A binder for this site on a DsbA family protein from Pseudomonadota had to satisfy two kinds of chemistry at once. Alanines, phenylalanines and prolines offered a nonpolar surface to cover, while acidic and basic side chains close by needed either polar partners or access to water.

Target sequence: MGPEDAPVTIVEFFDPACEACRAFYPTLKEIMAEYPEEVNVVVRYTPFHGEGSELAILILEAARLQNIFVPVKEALLNNQDEWASHGAPDTRKILEIAADAGLNMEEALTQIKSPSIVGILNQDKADVQTVGVRQTPTFFVNGKPLAEFGAKQLIAQVRAAVEQSRETSK

Starting design, a 70-residue minibinder: MTALEAYEVVHREVFTFLPGRYLLSEAEFEALFEEWYAPYGEDPETFVVTHEQFERFLRLVDDANARLRR

Folding the sequences together gives this model.
Amino acid sequence: MGPEDAPVTIVEFFDPACEACRAFYPTLKEIMAEYPEEVNVVVRYTPFHGEGSELAILILEAARLQNIFVPVKEALLNNQDEWASHGAPDTRKILEIAADAGLNMEEALTQIKSPSIVGILNQDKADVQTVGVRQTPTFFVNGKPLAEFGAKQLIAQVRAAVEQSRETSK
Amino acid sequence: MTALEAYEVVHREVFTFLPGRYLLSEAEFEALFEEWYAPYGEDPETFVVTHEQFERFLRLVDDANARLRR
Repeated sequence: MGPEDAPVTIVEFFDPACEACRAFYPTLKEIMAEYPEEVNVVVRYTPFHGEGSELAILILEAARLQNIFVPVKEALLNNQDEWASHGAPDTRKILEIAADAGLNMEEALTQIKSPSIVGILNQDKADVQTVGVRQTPTFFVNGKPLAEFGAKQLIAQVRAAVEQSRETSK
Repeated sequence: MTALEAYEVVHREVFTFLPGRYLLSEAEFEALFEEWYAPYGEDPETFVVTHEQFERFLRLVDDANARLRR
């Protein structure tokens, strides 16, 4: 989310089934709106809620290939209570929500089996273990972890990084 | 994150970012916060909550909303 060449990168270890990820999404959108050209958000998938998390992640990467990542992400988060039930995720509901958001499901069902998309999920799962991520969301700002978990801390670290990038580019 | 910051994050989601997803009134939201926070007994402006405590607040809000949507 945001320009690929932005000087400030937020890395979010993200699970679409996670309530805290849903709750922090408005904060990310406000940051992006404040710094539309200087900040991007890179997602690293962290499927901590099993089969439902993994399917939703594969669907999100299919949505990226179809150029509708953000609409599908928002639809899944906004309807999270319908598909991300504790212990019993509704995988058909994931597909319905994504389709209602505009995803071409015939293409998506092929795309989610592709080595490239499956490889993204598997690499992110391995990186979660290597980095030692234990909760979602977990944020890094230009490679530095937040000093503490919180929306105010995220905003403060992003603003500091943007100011630093402006000074360095002078 | 303080308990007050947790309140503010969730309040914004419920009343500003997703109008229509939530049926909770301001008074009902306040009551849920008080129910969640009562065992801690500290000043919400200074009490730092854990990630697990924050997630419990989110689930309390979601469960209350689900009961209203029925």

At the start, binder helices 1 and 3 lay against the target helix carrying E19, A20, R22 and A23. The binder's N-terminus met the loop around target F149, and the loop after binder helix 1 reached target N78 and D81. All structures and outcomes here were computed, with binding judged from the predicted interface and never tested by experiment. Each variant was made from, and compared with, the working design, meaning the best one up to that point.

## Variant 1: H51R

H51R, in binder helix 3, left predicted affinity about the same and was not kept. Histidine had rested against target Q135 and F149 and hydrogen-bonded to the T136 backbone. Arginine preserved that packing but bonded to Q135 and the P137 backbone, apparently an even exchange.

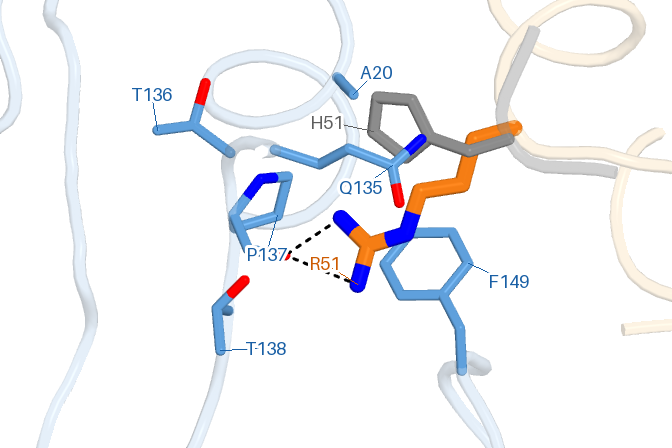
H51R near target Q135, T136, P137 and F149, with the old side chain in gray, the new one in orange and target residues in blue. These views use one predicted model apiece and draw its polar contacts as dashes; the text counts only contacts that most of the models share.

## Variant 2: F17Q

F17Q, in helix 1, made no appreciable difference to predicted binding, so phenylalanine stayed. The ring had touched target P26 and K29, whereas glutamine reached only P26. An aromatic side chain therefore seemed dispensable here.

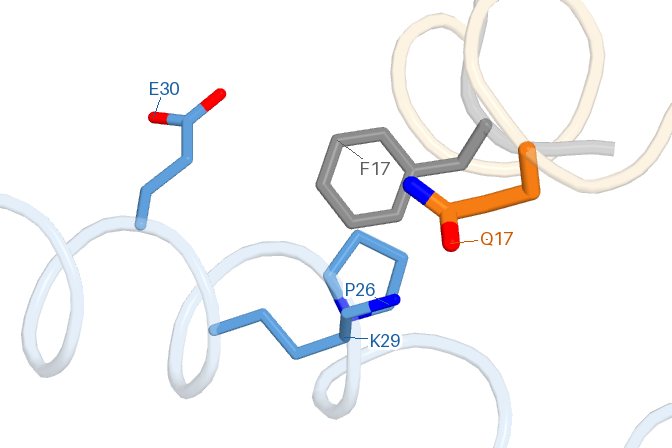
F17Q beside target P26, K29 and E30.

## Variant 3: R59E

The helix 3 charge reversal R59E performed on a par with the working design in silico and was set aside. Arginine had only grazed target E19 and H86. Glutamate hydrogen-bonded to H86 but brought negative charge close to E19, and these effects may have cancelled.

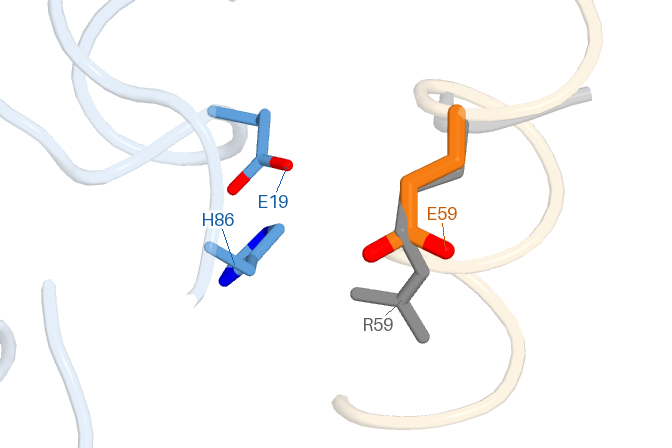
R59E with target E19 and H86.

## Variant 4: E5I and R12V

With E5I and R12V in helix 1, predicted affinity was far lower. Binder E5 had hydrogen-bonded to the backbone of target A151 and K152, while binder R12 had bonded to target T27 and paired with E30. Branched hydrocarbon side chains could supply none of this, and the variant had no reliable placement on the target. Neither mutation's share could be separated out.

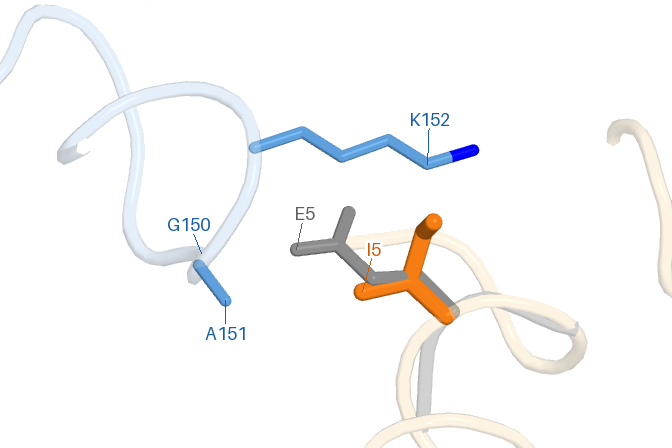
E5I, overlaid on the earlier design's pose, near target G150, A151 and K152.

## Variant 5: M1R and E55L

Combining N-terminal M1R with E55L in helix 3 was predicted to diminish binding severely. Methionine had lain against target F149 and G150, its backbone hydrogen-bonded to that of F149. Removing binder E55 should have eased repulsion from target E19, yet no dependable bound arrangement emerged. This pair alone could not show which mutation was responsible.

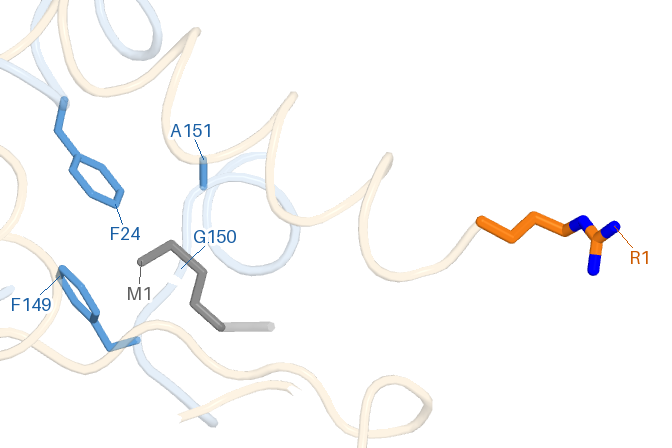
M1R, superimposed on the earlier design's pose, with target F24, F149, G150 and A151.

## Variant 6: L58M

L58M, in helix 3, underperformed in silico. Leucine had covered target E19, A20 and A23, and methionine lost A20. A new salt bridge between binder R59 and target E19 did not compensate, suggesting that leucine's compact, branched shape suited this helix surface better than a flexible chain.

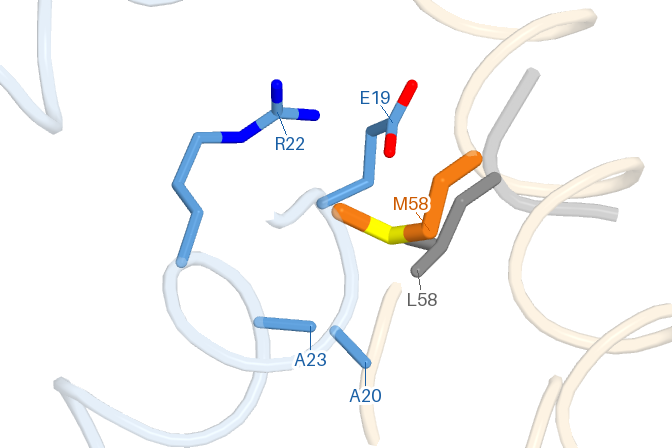
L58M against target E19, A20, R22 and A23.

## Variant 7: E13K

Predicted affinity fell with E13K in helix 1. Glutamate had formed a salt bridge with target R22; lysine touched target A23 but set a positive charge beside that arginine. Losing the ion pair probably outweighed the new links from binder R21 to target N79 and E82.

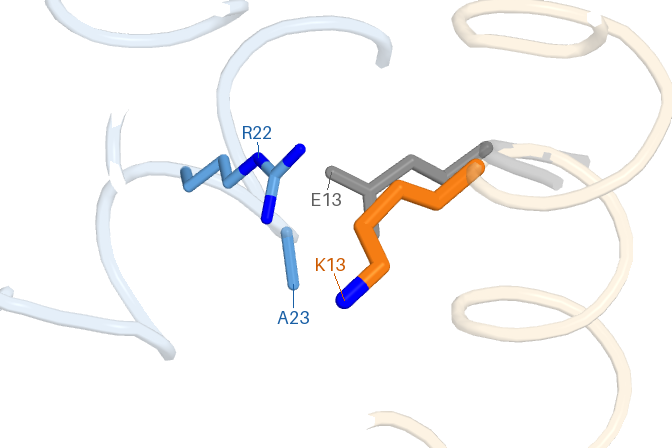
E13K next to target R22 and A23.

## Variant 8: L58F

The L58F variant was expected to be a much weaker binder. Leucine had fitted against target E19, A20 and A23, but with phenylalanine the complex could not be modelled with confidence. Alanines let a partner helix approach closely, so a large, rigid ring may have had too little room.

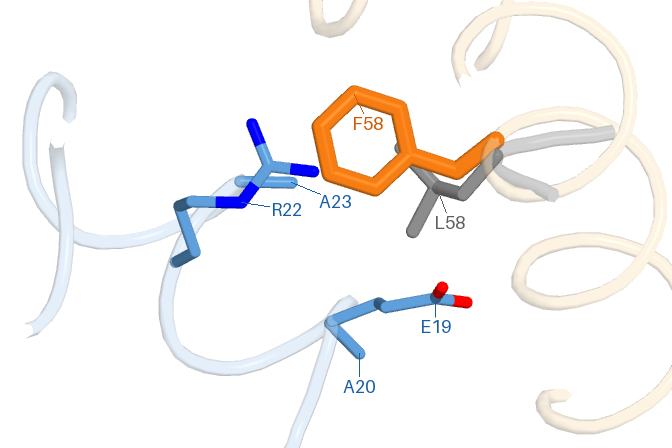
L58F with target E19, A20, R22 and A23.

## Variant 9: V9M

V9M, in helix 1, outperformed the working design in silico and was carried forward. Valine had reached only target A23, while methionine extended to F24 and A151 as well. The longer nonpolar chain plausibly filled space between the target's helices. Nearby, binder E5 traded its bonds to the target backbone for one to Q153, and binder M1 gained a backbone hydrogen bond to target E148.

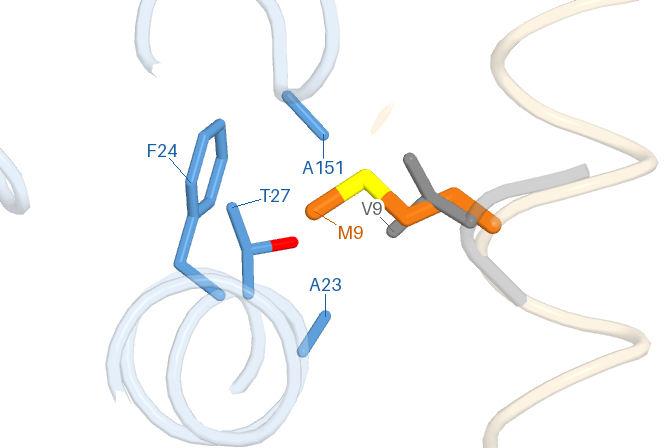
V9M among target A23, F24, T27 and A151.

## Variant 10: F54V

F54V, in helix 3, was predicted to diminish binding. Phenylalanine had spanned target A20, A23 and F149, whereas valine scarcely reached F149. Binder M9 also lost touch with target A151. The smaller side chain probably left the nonpolar center underfilled.

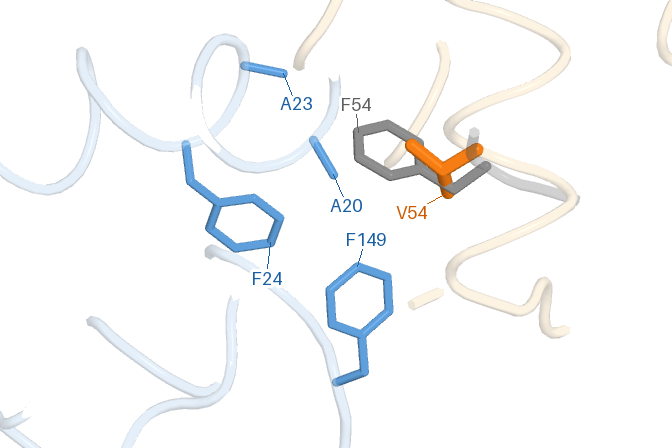
F54V facing target A20, A23, F24 and F149.

## Variant 11: E55Q

Predicted affinity was essentially unchanged by E55Q in helix 3, and the mutation was not retained. The neutral amide removed a negative charge near target E19 and hydrogen-bonded to the A20 backbone. Both changes looked favorable, so the contacts did not explain the lack of gain.

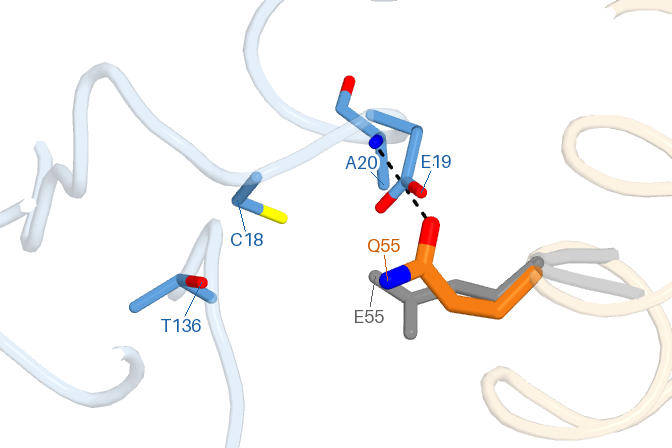
E55Q near target C18, E19, A20 and T136.

## Variant 12: M1Y and E55L

M1Y together with E55L underperformed by a wide margin in silico. Binder M1 had held the target loop from E148 to G150, and binder E55 had sat near target E19. The variant yielded no trustworthy complex. Since E55L again accompanied a mutation at position 1, its own effect remained unknown.

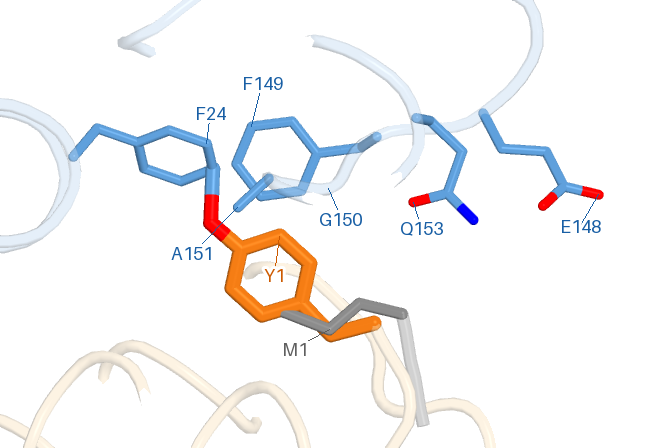
M1Y with target F24, E148, F149 and G150.

## Variant 13: F17Y and D62N

F17Y in helix 1 and D62N in helix 3 were together predicted to boost binding greatly, and both joined V9M in the working design. Tyrosine kept the ring against target P26 and added a hydrogen bond to E30. Aspartate had paired with target R22 but lain close to the negative E19; asparagine gave up that salt bridge and instead touched and hydrogen-bonded to E19. Added polar bonding and relief of repulsion were both plausible causes, but neither mutation was tested alone.

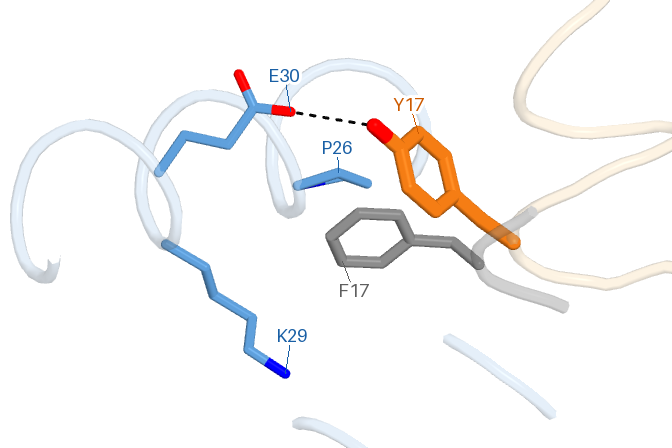
F17Y beside target P26, K29 and E30.

## Variant 14: E13Q and L18V

E13Q in helix 1, paired with L18V in the following loop, lowered predicted affinity. Glutamine touched target A23 but lacked glutamate's salt bridge to R22. Valine still met target N78 but, unlike leucine, fell short of R22. Either loss could have mattered, and the first echoed E13K.

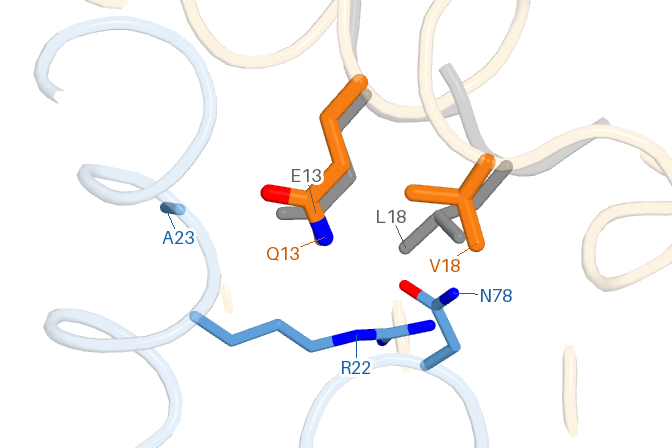
L18V and E13Q around target R22, A23 and N78.

## Variant 15: H51R

Made on the updated working design, H51R gave a far lower predicted affinity. Histidine now nestled against target Q135, T136, P137 and F149 while bonding to the T136 backbone. Arginine packed only against Q135 and F149 and moved the bond to P137, while binder F54 lost target A23 and F24. A previously neutral mutation had become costly, perhaps because the interface now fitted more closely around histidine.

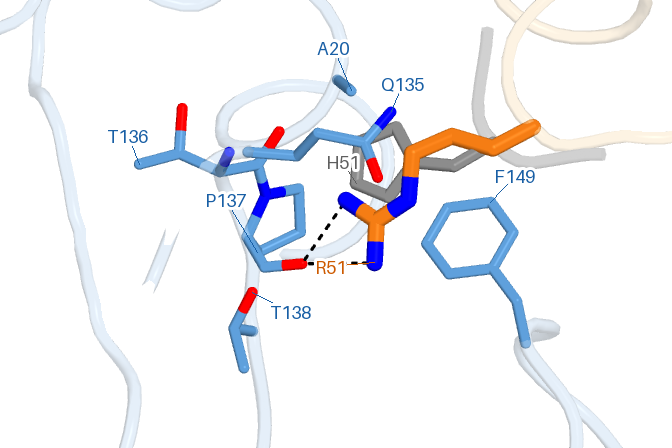
H51R with target Q135, T136, P137 and F149.

## Variant 16: M1R

M1R alone was expected to make a far weaker binder. Methionine had supplied backbone bonds and packing along target E148 to G150, and with arginine no convincing binding position was found. The mutation thus did not need E55L to do harm, possibly because a charged group was poorly accommodated near target F149.

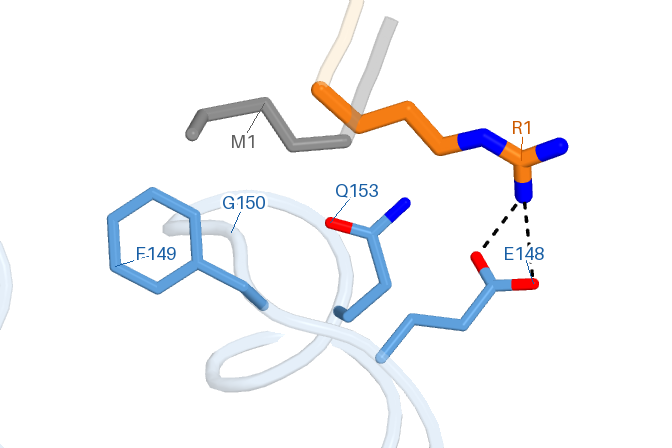
M1R near target E148, F149, G150 and Q153.

## Variant 17: M1F and R69F

The variant carrying M1F and, near the end of helix 3, R69F underperformed sharply in silico. Binder F1 still lay against target F149 and G150 but lacked methionine's backbone bonds to E148 and F149. Binder F69 made no lasting contact in place of the salt bridge to target D81. Nonpolar packing at the N-terminus did not rescue this pair, though either mutation could have driven the decline.

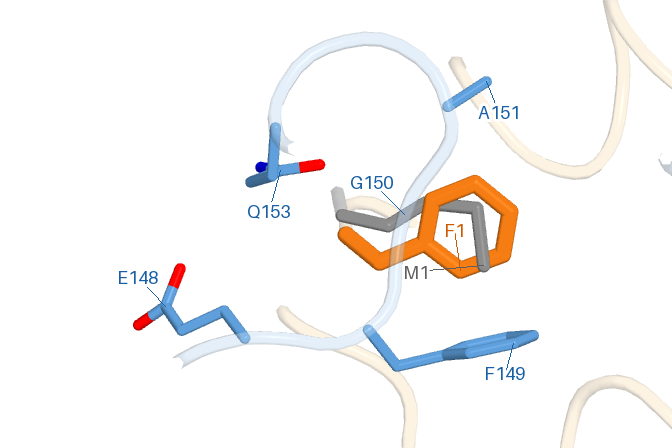
M1F alongside target E148, F149, G150 and A151.

## Variant 18: E5M

E5M, in helix 1, was predicted to weaken binding. Methionine maintained the packing against target K152 but could not reproduce glutamate's hydrogen bond to Q153. With no other contacts changing, the polar end of the side chain appeared to be what counted.

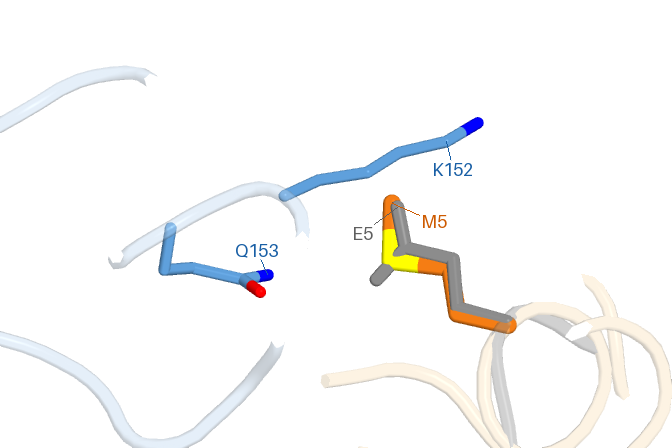
E5M beside target K152 and Q153.

## Variant 19: M1R and E5Y

Predicted affinity dropped steeply with M1R plus E5Y. The original residues had engaged the target between E148 and Q153, and the variant could not be positioned reliably. M1R had done the same alone, so little could be inferred about tyrosine at position 5.

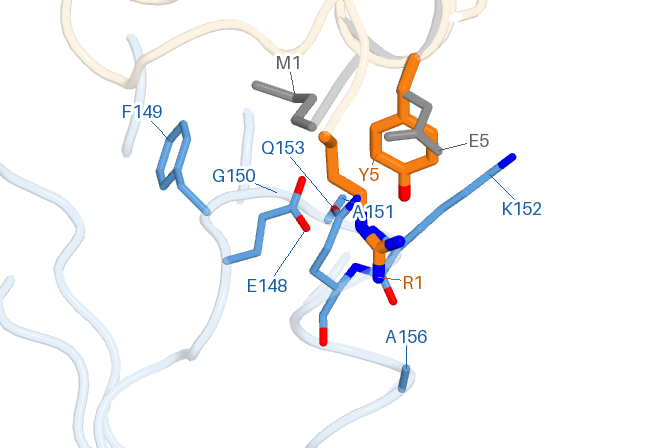
M1R and E5Y, laid onto the earlier design's pose, near target E148, F149, K152 and Q153.

## What the target favored

The best design overall was variant 13, which carried V9M, F17Y and D62N and was expected to be a much stronger binder than the starting design.

Final sequence: MTALEAYEMVHREVFTYLPGRYLLSEAEFEALFEEWYAPYGEDPETFVVTHEQFERFLRLVNDANARLRR

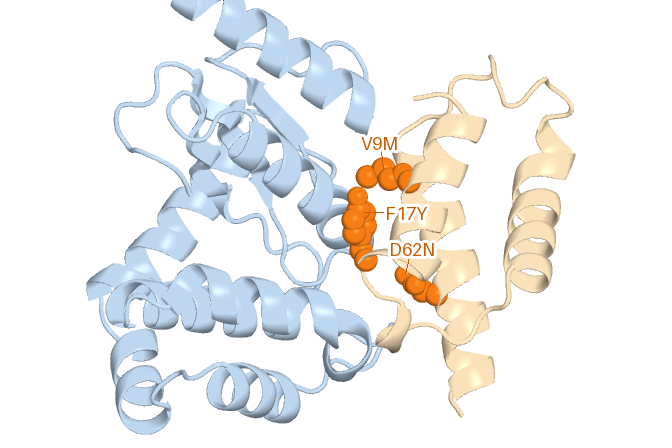
The final complex, with the target in pale blue, the binder in pale orange and the side chains from V9M, F17Y and D62N as orange spheres.

The predictions favored a nonpolar center with carefully matched sizes. Over target A20, A23, F24 and F149, that meant a long methionine at binder position 9, an aromatic ring at 54 and a compact leucine at 58. On the target's loops, binder M1 and H51 each combined packing with hydrogen bonding that involved the backbone.

Around this center, the predictions favored specific polar partners: binder E5 for target Q153, binder E13 for target R22 and, as a jointly tested pair, binder Y17 and N62 for target E30 and E19. Binder L18 lay against target R22 and N78, and binder R21 and R69 paired with target D81, although their individual contributions were never isolated. Binder positions 55 and 59 each tolerated a polar substitution.

The changes to avoid, by these predictions, were arginine at binder position 1 or, in the improved interface, at 51; a small side chain at 54; methionine or a bulky ring at 58; a positive charge facing target R22; and a nonpolar replacement for binder E5. Aromatic residues at position 1 were also suspect, though they were tried only alongside other mutations.